Interviewer: What is the target, and where does the binder sit?

Designer: It is a pyridoxamine 5'-phosphate oxidase N-terminal domain-containing protein from the Patescibacteria group. An 89-residue minibinder covers a site of loops, strands and helices, where hydrophobic side chains mix with lysines. All structures here are computer models, and every effect on binding is predicted from them rather than measured.

Interviewer: The target sequence is: MSASHVNHKYMKIDVHIEKFILSADSKALATYGKNLNVVPVSSVKVVNGNIWLINYFMDKTLTNILINQSVAFVCWKKMMGYQIKGTAEYKTEGEDFNNAIEWIKEILPERVVKGLVILIPEEIHDIAPAKDTLKEFQASGN

The starting binder is: NLFAGFDPSDKSAIKMFKSGLKLADKGKKVSASEIETAFKNLLKNAKFKSKENLVFGASAFLKAAQKSGQDELFDKIMKMIDEAEKKLQ

The predicted pose of the binder on its target:
């Protein structure tokens, strides 16, 4: 698997990666605070270079974020995928939260938004098969 | 594991994967028509051993469309993969 070539801190998410995040049918968020936790996530979009994830039913994930803001997000489809690591912020009020409420009203009007997780990307890793993937199969005698 | 079930003896999948990565290496220098034509030709002539092998091979063409900035082609290839998977059962 190829490692990301970008540095930490502020990153621009390329338009094609942003589109992939929106269209991927599998998405998950990993957190570590009191304990390690991984959950599927469904309502995701990119706003001003940050990733918005809606809290409908988060419990352990939210507890973890309040203890340790370092998180990992993964999304994938058809063996294409990205792992995005960064710092999470949690909002239950204010302009971003209100915008998230309006967004969800348009697409899933019966869902109740408890809060907004904002992931500030620091690392983006392409996790799709690469040239080295094929060599690893051949070298291992597959 | 994204690669679970891939059989590296599948010549169609290997050929498609290598061809797609070669196009991906060209980045924005490759046209949408070149990518699409190559994918369709390989898909037409392929005998994949499984859906997983098809997806492995085709993933390189998704990467080529992505690296060339061809968003509409990326979506078109996704749809063609779905259709091809249905034919493999």
């Amino acid at each position: 698997m190829s490692a990301s070539h970008v540095n930490h801190k502020y990153m621009k998410i390329d338009v094609h990666i942003e589109k992939f995040i929106l269209s991927a049918d599998s998405k998950a968020l990993a957190t570590y605070g009191k304990n390690l936790n991984v959950v599927p996530v469904s309502s995701v979009k990119v706003v001003n270079g940050n990733i918005w994830l809606i809290n409908y039913f988060m419990d352990k994930t939210l507890t973890n974020i309040l203890i340790n803001q370092s998180v990992a997000f993964v999304c994938w489809k058809k063996m294409m995928g990205y792992q995005i690591k960064g710092t999470a912020e949690y909002k239950t009020e204010g302009e971003d939260f209100n915008n998230a409420i309006e967004w969800i009203k348009e697409i899933l009007p019966e869902r109740v938004v408890k809060g907004l997780v904002i992931l500030i990307p620091e690392e983006i890793h392409d996790i799709a098969p690469a040239k080295d993937t094929l060599k690893e199969f051949q070298a291992s005698g597959n | 594991n994204l690669f679970a079930g891939f059989d590296p003896s599948d010549k169609s999948a290997i050929k498609m994967f290598k061809s797609g990565l070669k196009l991906a290496d060209k980045g924005k220098k490759v046209s949408a028509s070149e990518i699409e034509t190559a994918f369709k030709n390989l898909l037409k002539n392929a005998k994949f051993k499984s859906k997983e092998n098809l997806v492995f091979g085709a993933s390189a063409f998704l990467k080529a469309a992505q690296k060339s900035g061809q968003d509409e082609l990326f979506d078109k290839i996704m749809k063609m993969i779905d259709e091809a998977e249905k034919k493999l059962q």

Each round edits the working design, the best so far. What does F6W/K18F/Q66K do?

Designer: Predicted affinity falls sharply. Originally, binder Phe6 rests on target Phe137, Lys18 on target Leu134, and Gln66 meets target His16 while hydrogen-bonding to Tyr82. The variant cannot be placed reliably, so its contacts are unknown, and no single edit can be blamed.

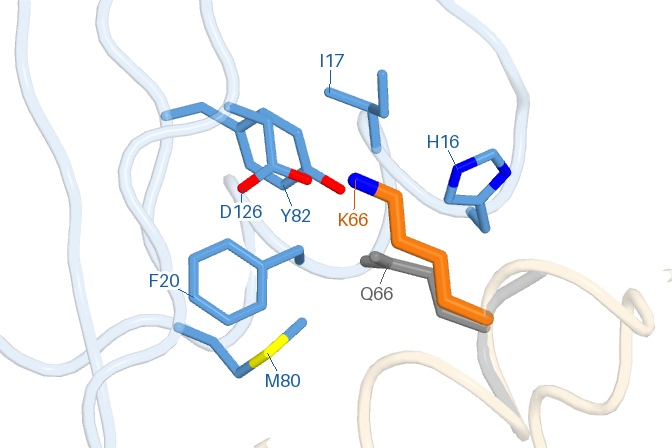
Q66K overlaid on the earlier pose near target His16 and Tyr82, with the old side chain gray, the new one orange and target residues blue. The close-ups each come from a single predicted structure, whose polar contacts are dashed; a bond that most other predictions lack is treated as absent in the text.

Interviewer: What about A4S, in the binder's opening loop?

Designer: The modelled interaction is essentially unchanged. Neither alanine nor serine keeps a lasting contact with the target, so the added hydroxyl seems to have little to do.

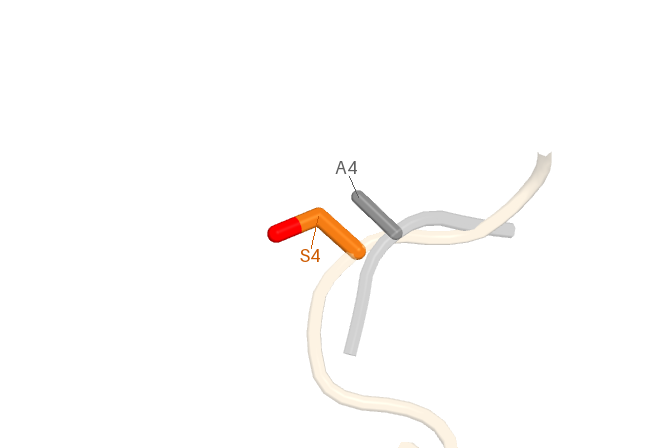
A4S, with no target residue close enough to draw.

Interviewer: And D25E/Q66N/D71T?

Designer: That variant is predicted to bind more weakly. Beforehand, binder Asp25 forms a salt bridge with target Lys131, Gln66 reaches target Tyr82, and Asp71 skims the target helix around His16. Polar contacts depend on reach, so altered side-chain lengths could matter, but the new pose is uncertain and the edits cannot be separated.

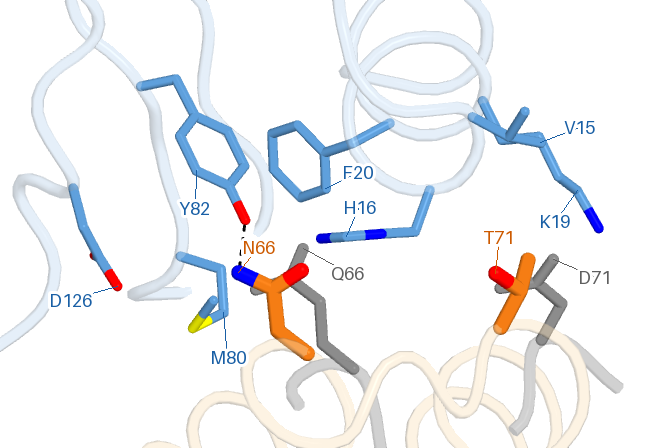
Q66N and D71T near target His16, Lys19 and Tyr82.

Interviewer: How does D71E fare, in helix 4?

Designer: Predicted affinity holds about level. Where aspartate only brushes the surface, the longer glutamate lies against target His16 and Lys19 and forms a salt bridge with the lysine. Exposed charge pairs often gain little over contact with water, which may apply here. The edit is not kept.

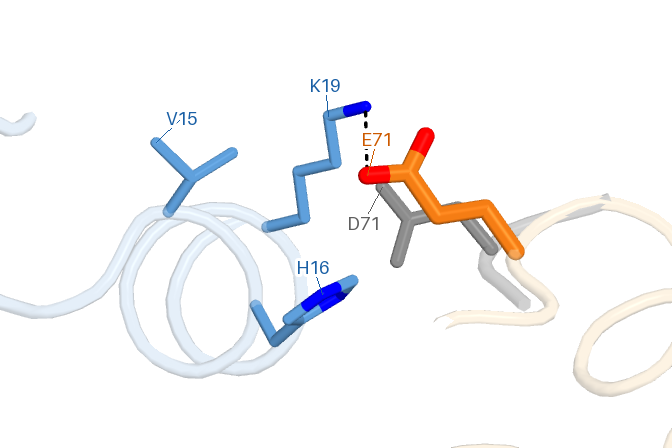
D71E beside target Val15, His16 and Lys19.

Interviewer: What happens with K18N, in helix 1?

Designer: It is predicted to bind about as tightly as before. Binder Lys18 leans on target Leu134, which the shorter asparagine hardly reaches. Binder Ile14 and Phe17 still cover that leucine, perhaps making the lysine dispensable.

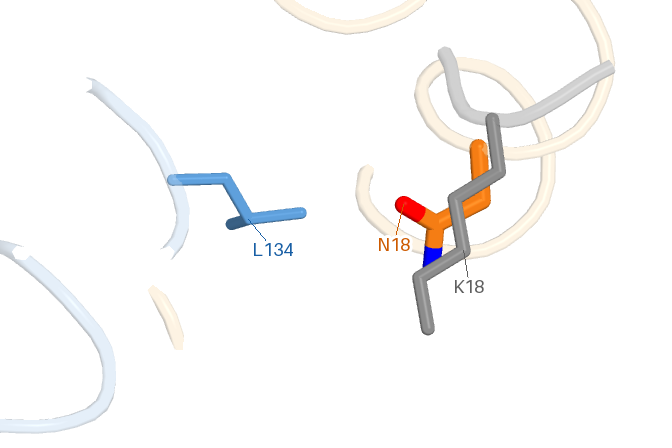
K18N beside target Leu134.

Interviewer: And S59D, in helix 3?

Designer: The modelled interaction gets much weaker. Binder Ser59 sits just within reach of target Lys78, Met79, Met80 and Pro129. No dependable pose emerges for aspartate, but a larger, charged group would plausibly be hard to bury among those mostly nonpolar neighbours.

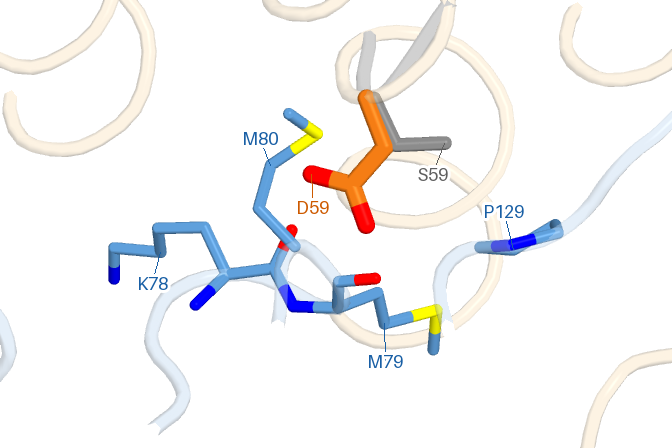
S59D overlaid on the earlier pose, among target Lys78, Met79, Met80 and Pro129.

Interviewer: What does I81L do in helix 4?

Designer: It leaves predicted affinity much the same. Both isoleucine and leucine lie against target Lys78. Lysine has a long hydrocarbon stem beneath its charge, and either side chain apparently suits it.

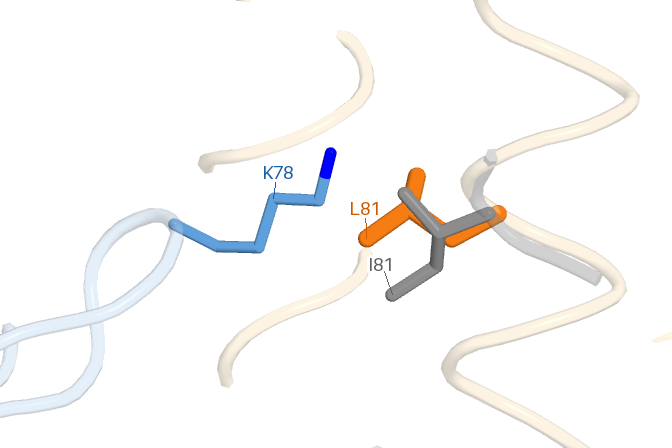
I81L beside target Lys78.

Interviewer: How about L2D, in the opening loop?

Designer: There is no real change in predicted binding. Binder Leu2 touches target Trp76, Met79 and Ile127, while aspartate holds on to nothing. The contacts don't explain why that loss is tolerated.

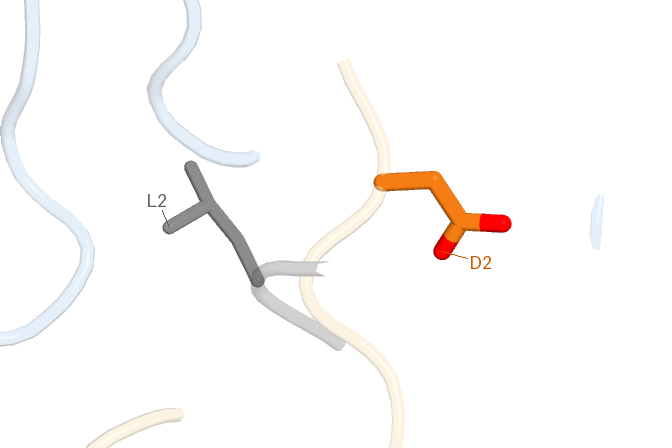
L2D, with the old binder overlaid on the new pose and no target residue close enough to draw.

Interviewer: And E85K, in helix 4?

Designer: This one is predicted to bind far more weakly. Binder Glu85, together with Asp82, pairs with the positive charge of target Lys78. Reversing the charge probably turns attraction into repulsion, though the variant has no trustworthy pose to confirm it.

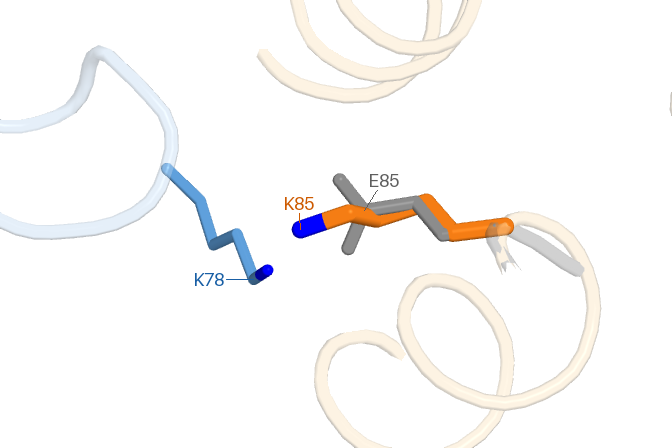
E85K overlaid on the earlier pose beside target Lys78.

Interviewer: What comes of E52Y, in helix 3?

Designer: Predicted affinity rises, and this replaces the starting binder as the working design. Glutamate only grazes target Met79, whereas tyrosine settles against it, and aromatic rings generally suit methionine. The binder's opening loop also shifts: Phe3 gains target Ala128, while Leu2 leaves target Trp76 and Ile127. The benefit may therefore not be purely local.

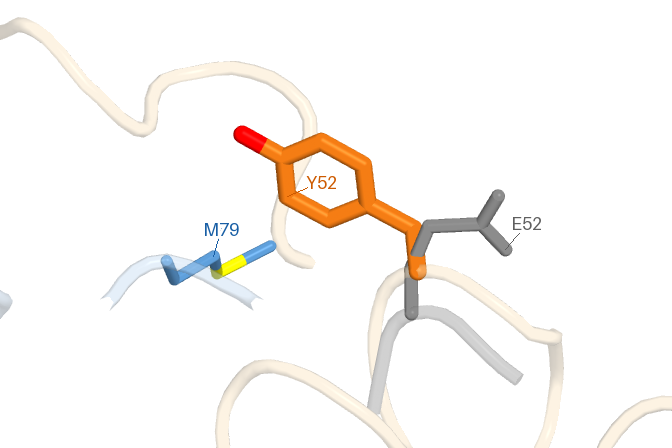
E52Y beside target Met79.

Interviewer: What does Q66Y do on that background?

Designer: The modelled interaction becomes far weaker. Binder Gln66, in helix 3, touches target His16 and hydrogen-bonds to Tyr82. Tyrosine keeps His16, adds target Ile17 and bonds to target Asp14 instead, while binder Lys63 loses touch with target Met80. The ring finds new partners, but glutamine's size and polar tip may fit this spot better.

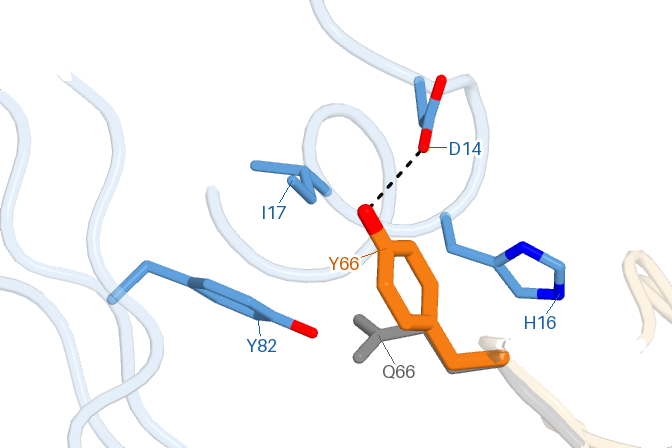
Q66Y near target Asp14, His16, Ile17 and Tyr82, with the old binder overlaid on the new pose.

Interviewer: And V55R, in the same helix?

Designer: Predicted affinity falls. Like valine, arginine lies against target Lys78 and Met79, but it brings a positive charge close to the lysine. Repulsion is the likely cost.

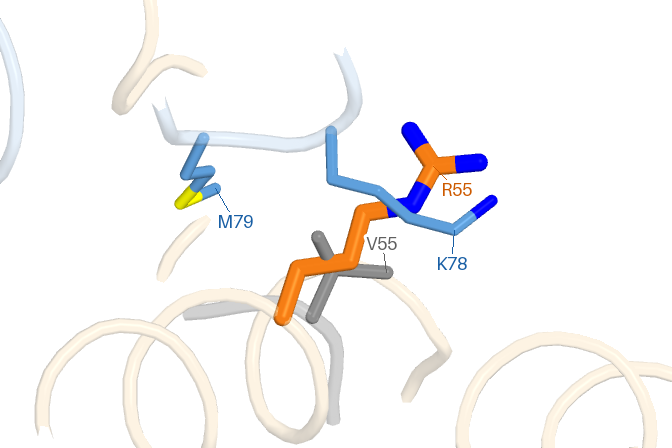
V55R beside target Lys78 and Met79.

Interviewer: How does K18N/V55D/D71E turn out?

Designer: It is predicted to bind more tightly, and all three edits enter the working design. Binder Asn18 largely lets go of target Leu134. Asp55 keeps valine's contacts with target Lys78 and Met79. Glu71 hydrogen-bonds to target His16, where Asp71 in the preceding model pairs with target Lys19. Meanwhile, binder Leu2 returns to target Trp76, Met79 and Ile127, and binder Tyr52 eases off Met79.

A negative charge near Lys78 is an appealing explanation, since K18N and D71E each made little difference alone. But those rounds used an earlier design, and V55D never appears by itself, so the credit stays with the combination.

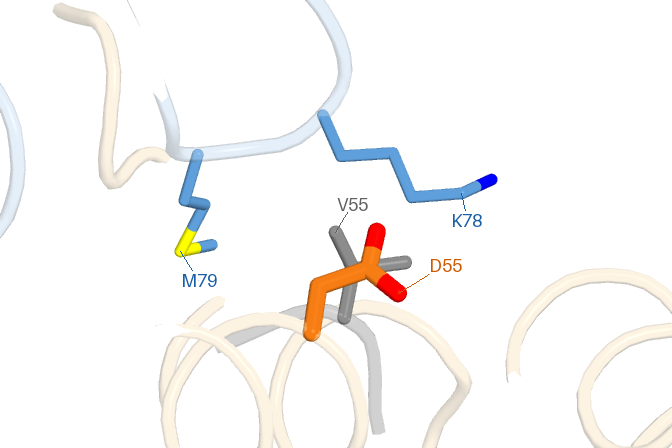
V55D beside target Lys78 and Met79.

Interviewer: What about A4D/L42S/Y52K?

Designer: The modelled interaction gets weaker. Binder position 4 loses its faint touch on target Met79, while Lys52 contacts that methionine more fully than tyrosine now does. Position 42, in helix 2, has no stable target contact either way, although serine there could loosen the binder's own fold. Binder Glu71 also loses its hydrogen bond to target His16, and binder Phe74 its contact there. Which edit is responsible is unclear.

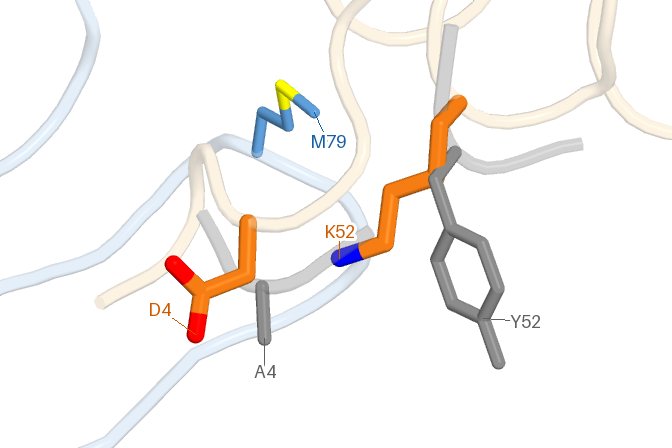
Y52K and A4D with target Met79.

Interviewer: And L21E, in helix 1?

Designer: Predicted affinity drops steeply. Both side chains lie against target Lys131, but glutamate forms no salt bridge with it. Binder Lys63 trades its salt bridge with target Asp126 for a hydrogen bond to the backbone of Pro129, and contacts at target His16 are lost. Leucine may be the better partner for the lysine's nonpolar stem.

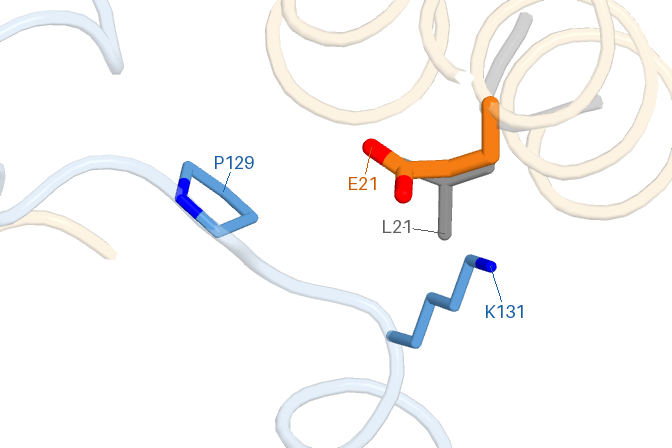
L21E near target Pro129 and Lys131.

Interviewer: What does F3H do in the opening loop?

Designer: The modelled interaction gets stronger, so the edit is carried forward. Binder Phe3 sits against target Met79, Ala128, Pro129 and Thr133, whereas histidine lies on target Phe137. Binder Asn1 now meets target Ile127 and Ala128, hydrogen-bonding to the latter's backbone. The smaller, more polar ring may let the loop settle differently.

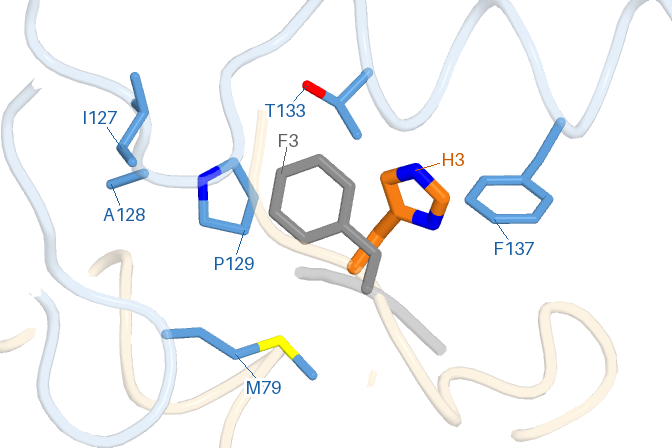
F3H among target Met79, Ile127, Ala128, Pro129, Thr133 and Phe137.

Interviewer: How does I81P fare?

Designer: It is predicted to bind much more weakly. Proline loses isoleucine's contact with target Lys78, binder Lys51 comes close to that like charge, and binder Asn1 leaves target Ile127 and Ala128. Since leucine was tolerated here, the cause is plausibly lost hydrophobic reach, proline's tendency to disrupt a helix, or both.

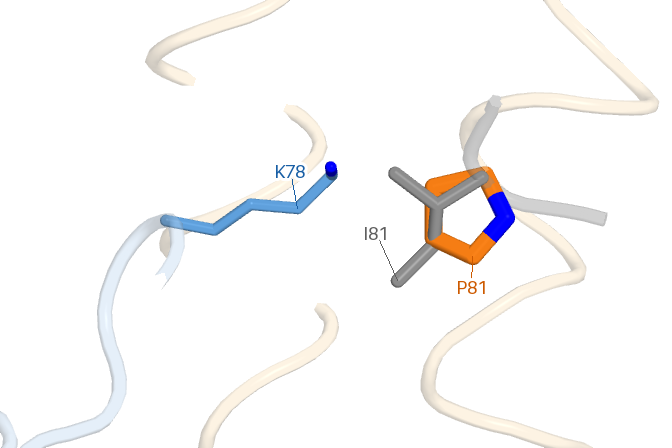
I81P with target Lys78.

Interviewer: Which design comes out best overall?

Designer: The one carrying F3H/K18N/E52Y/V55D/D71E. It is predicted to bind far more tightly than the start, and its interface is modelled with confidence.

Its sequence is: NLHAGFDPSDKSAIKMFNSGLKLADKGKKVSASEIETAFKNLLKNAKFKSKYNLDFGASAFLKAAQKSGQEELFDKIMKMIDEAEKKLQ

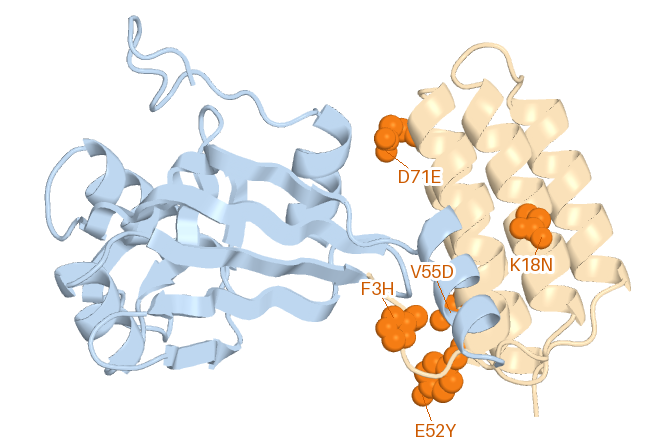
The whole final complex, with the target pale blue, the binder pale orange and side chains that differ from the start as orange spheres.

Interviewer: So what does this target want from a binder?

Designer: The predictions favor surrounding target Lys78 with both acidic and nonpolar groups. Binder Asp82 and Glu85 supply salt bridges, Asp55 lies alongside, and Met78 and Ile81 provide hydrophobic contact. Along the target stretch from Pro129 to Phe137, the models rely on hydrophobic binder residues: Phe6, Ile14, Phe17, Leu21 and Phe56. Histidine is preferred to phenylalanine at binder position 3, and tyrosine to glutamate at 52.

Elsewhere, binder Lys63 pairs with target Asp126, and binder Glu71 and Asp75 with target Lys19. Binder Gln66 and Phe74 rest on target His16, though the glutamine's bond to Tyr82 is absent from the final model.

The predictions argue against positive charge at binder positions 55 and 85, an acid in place of Leu21 or the small Ser59, tyrosine at 66, and proline at 81. They also favor treating each target lysine on its own terms: Lys78 suits acidic neighbours, while Lys131 is better met from position 21 by leucine.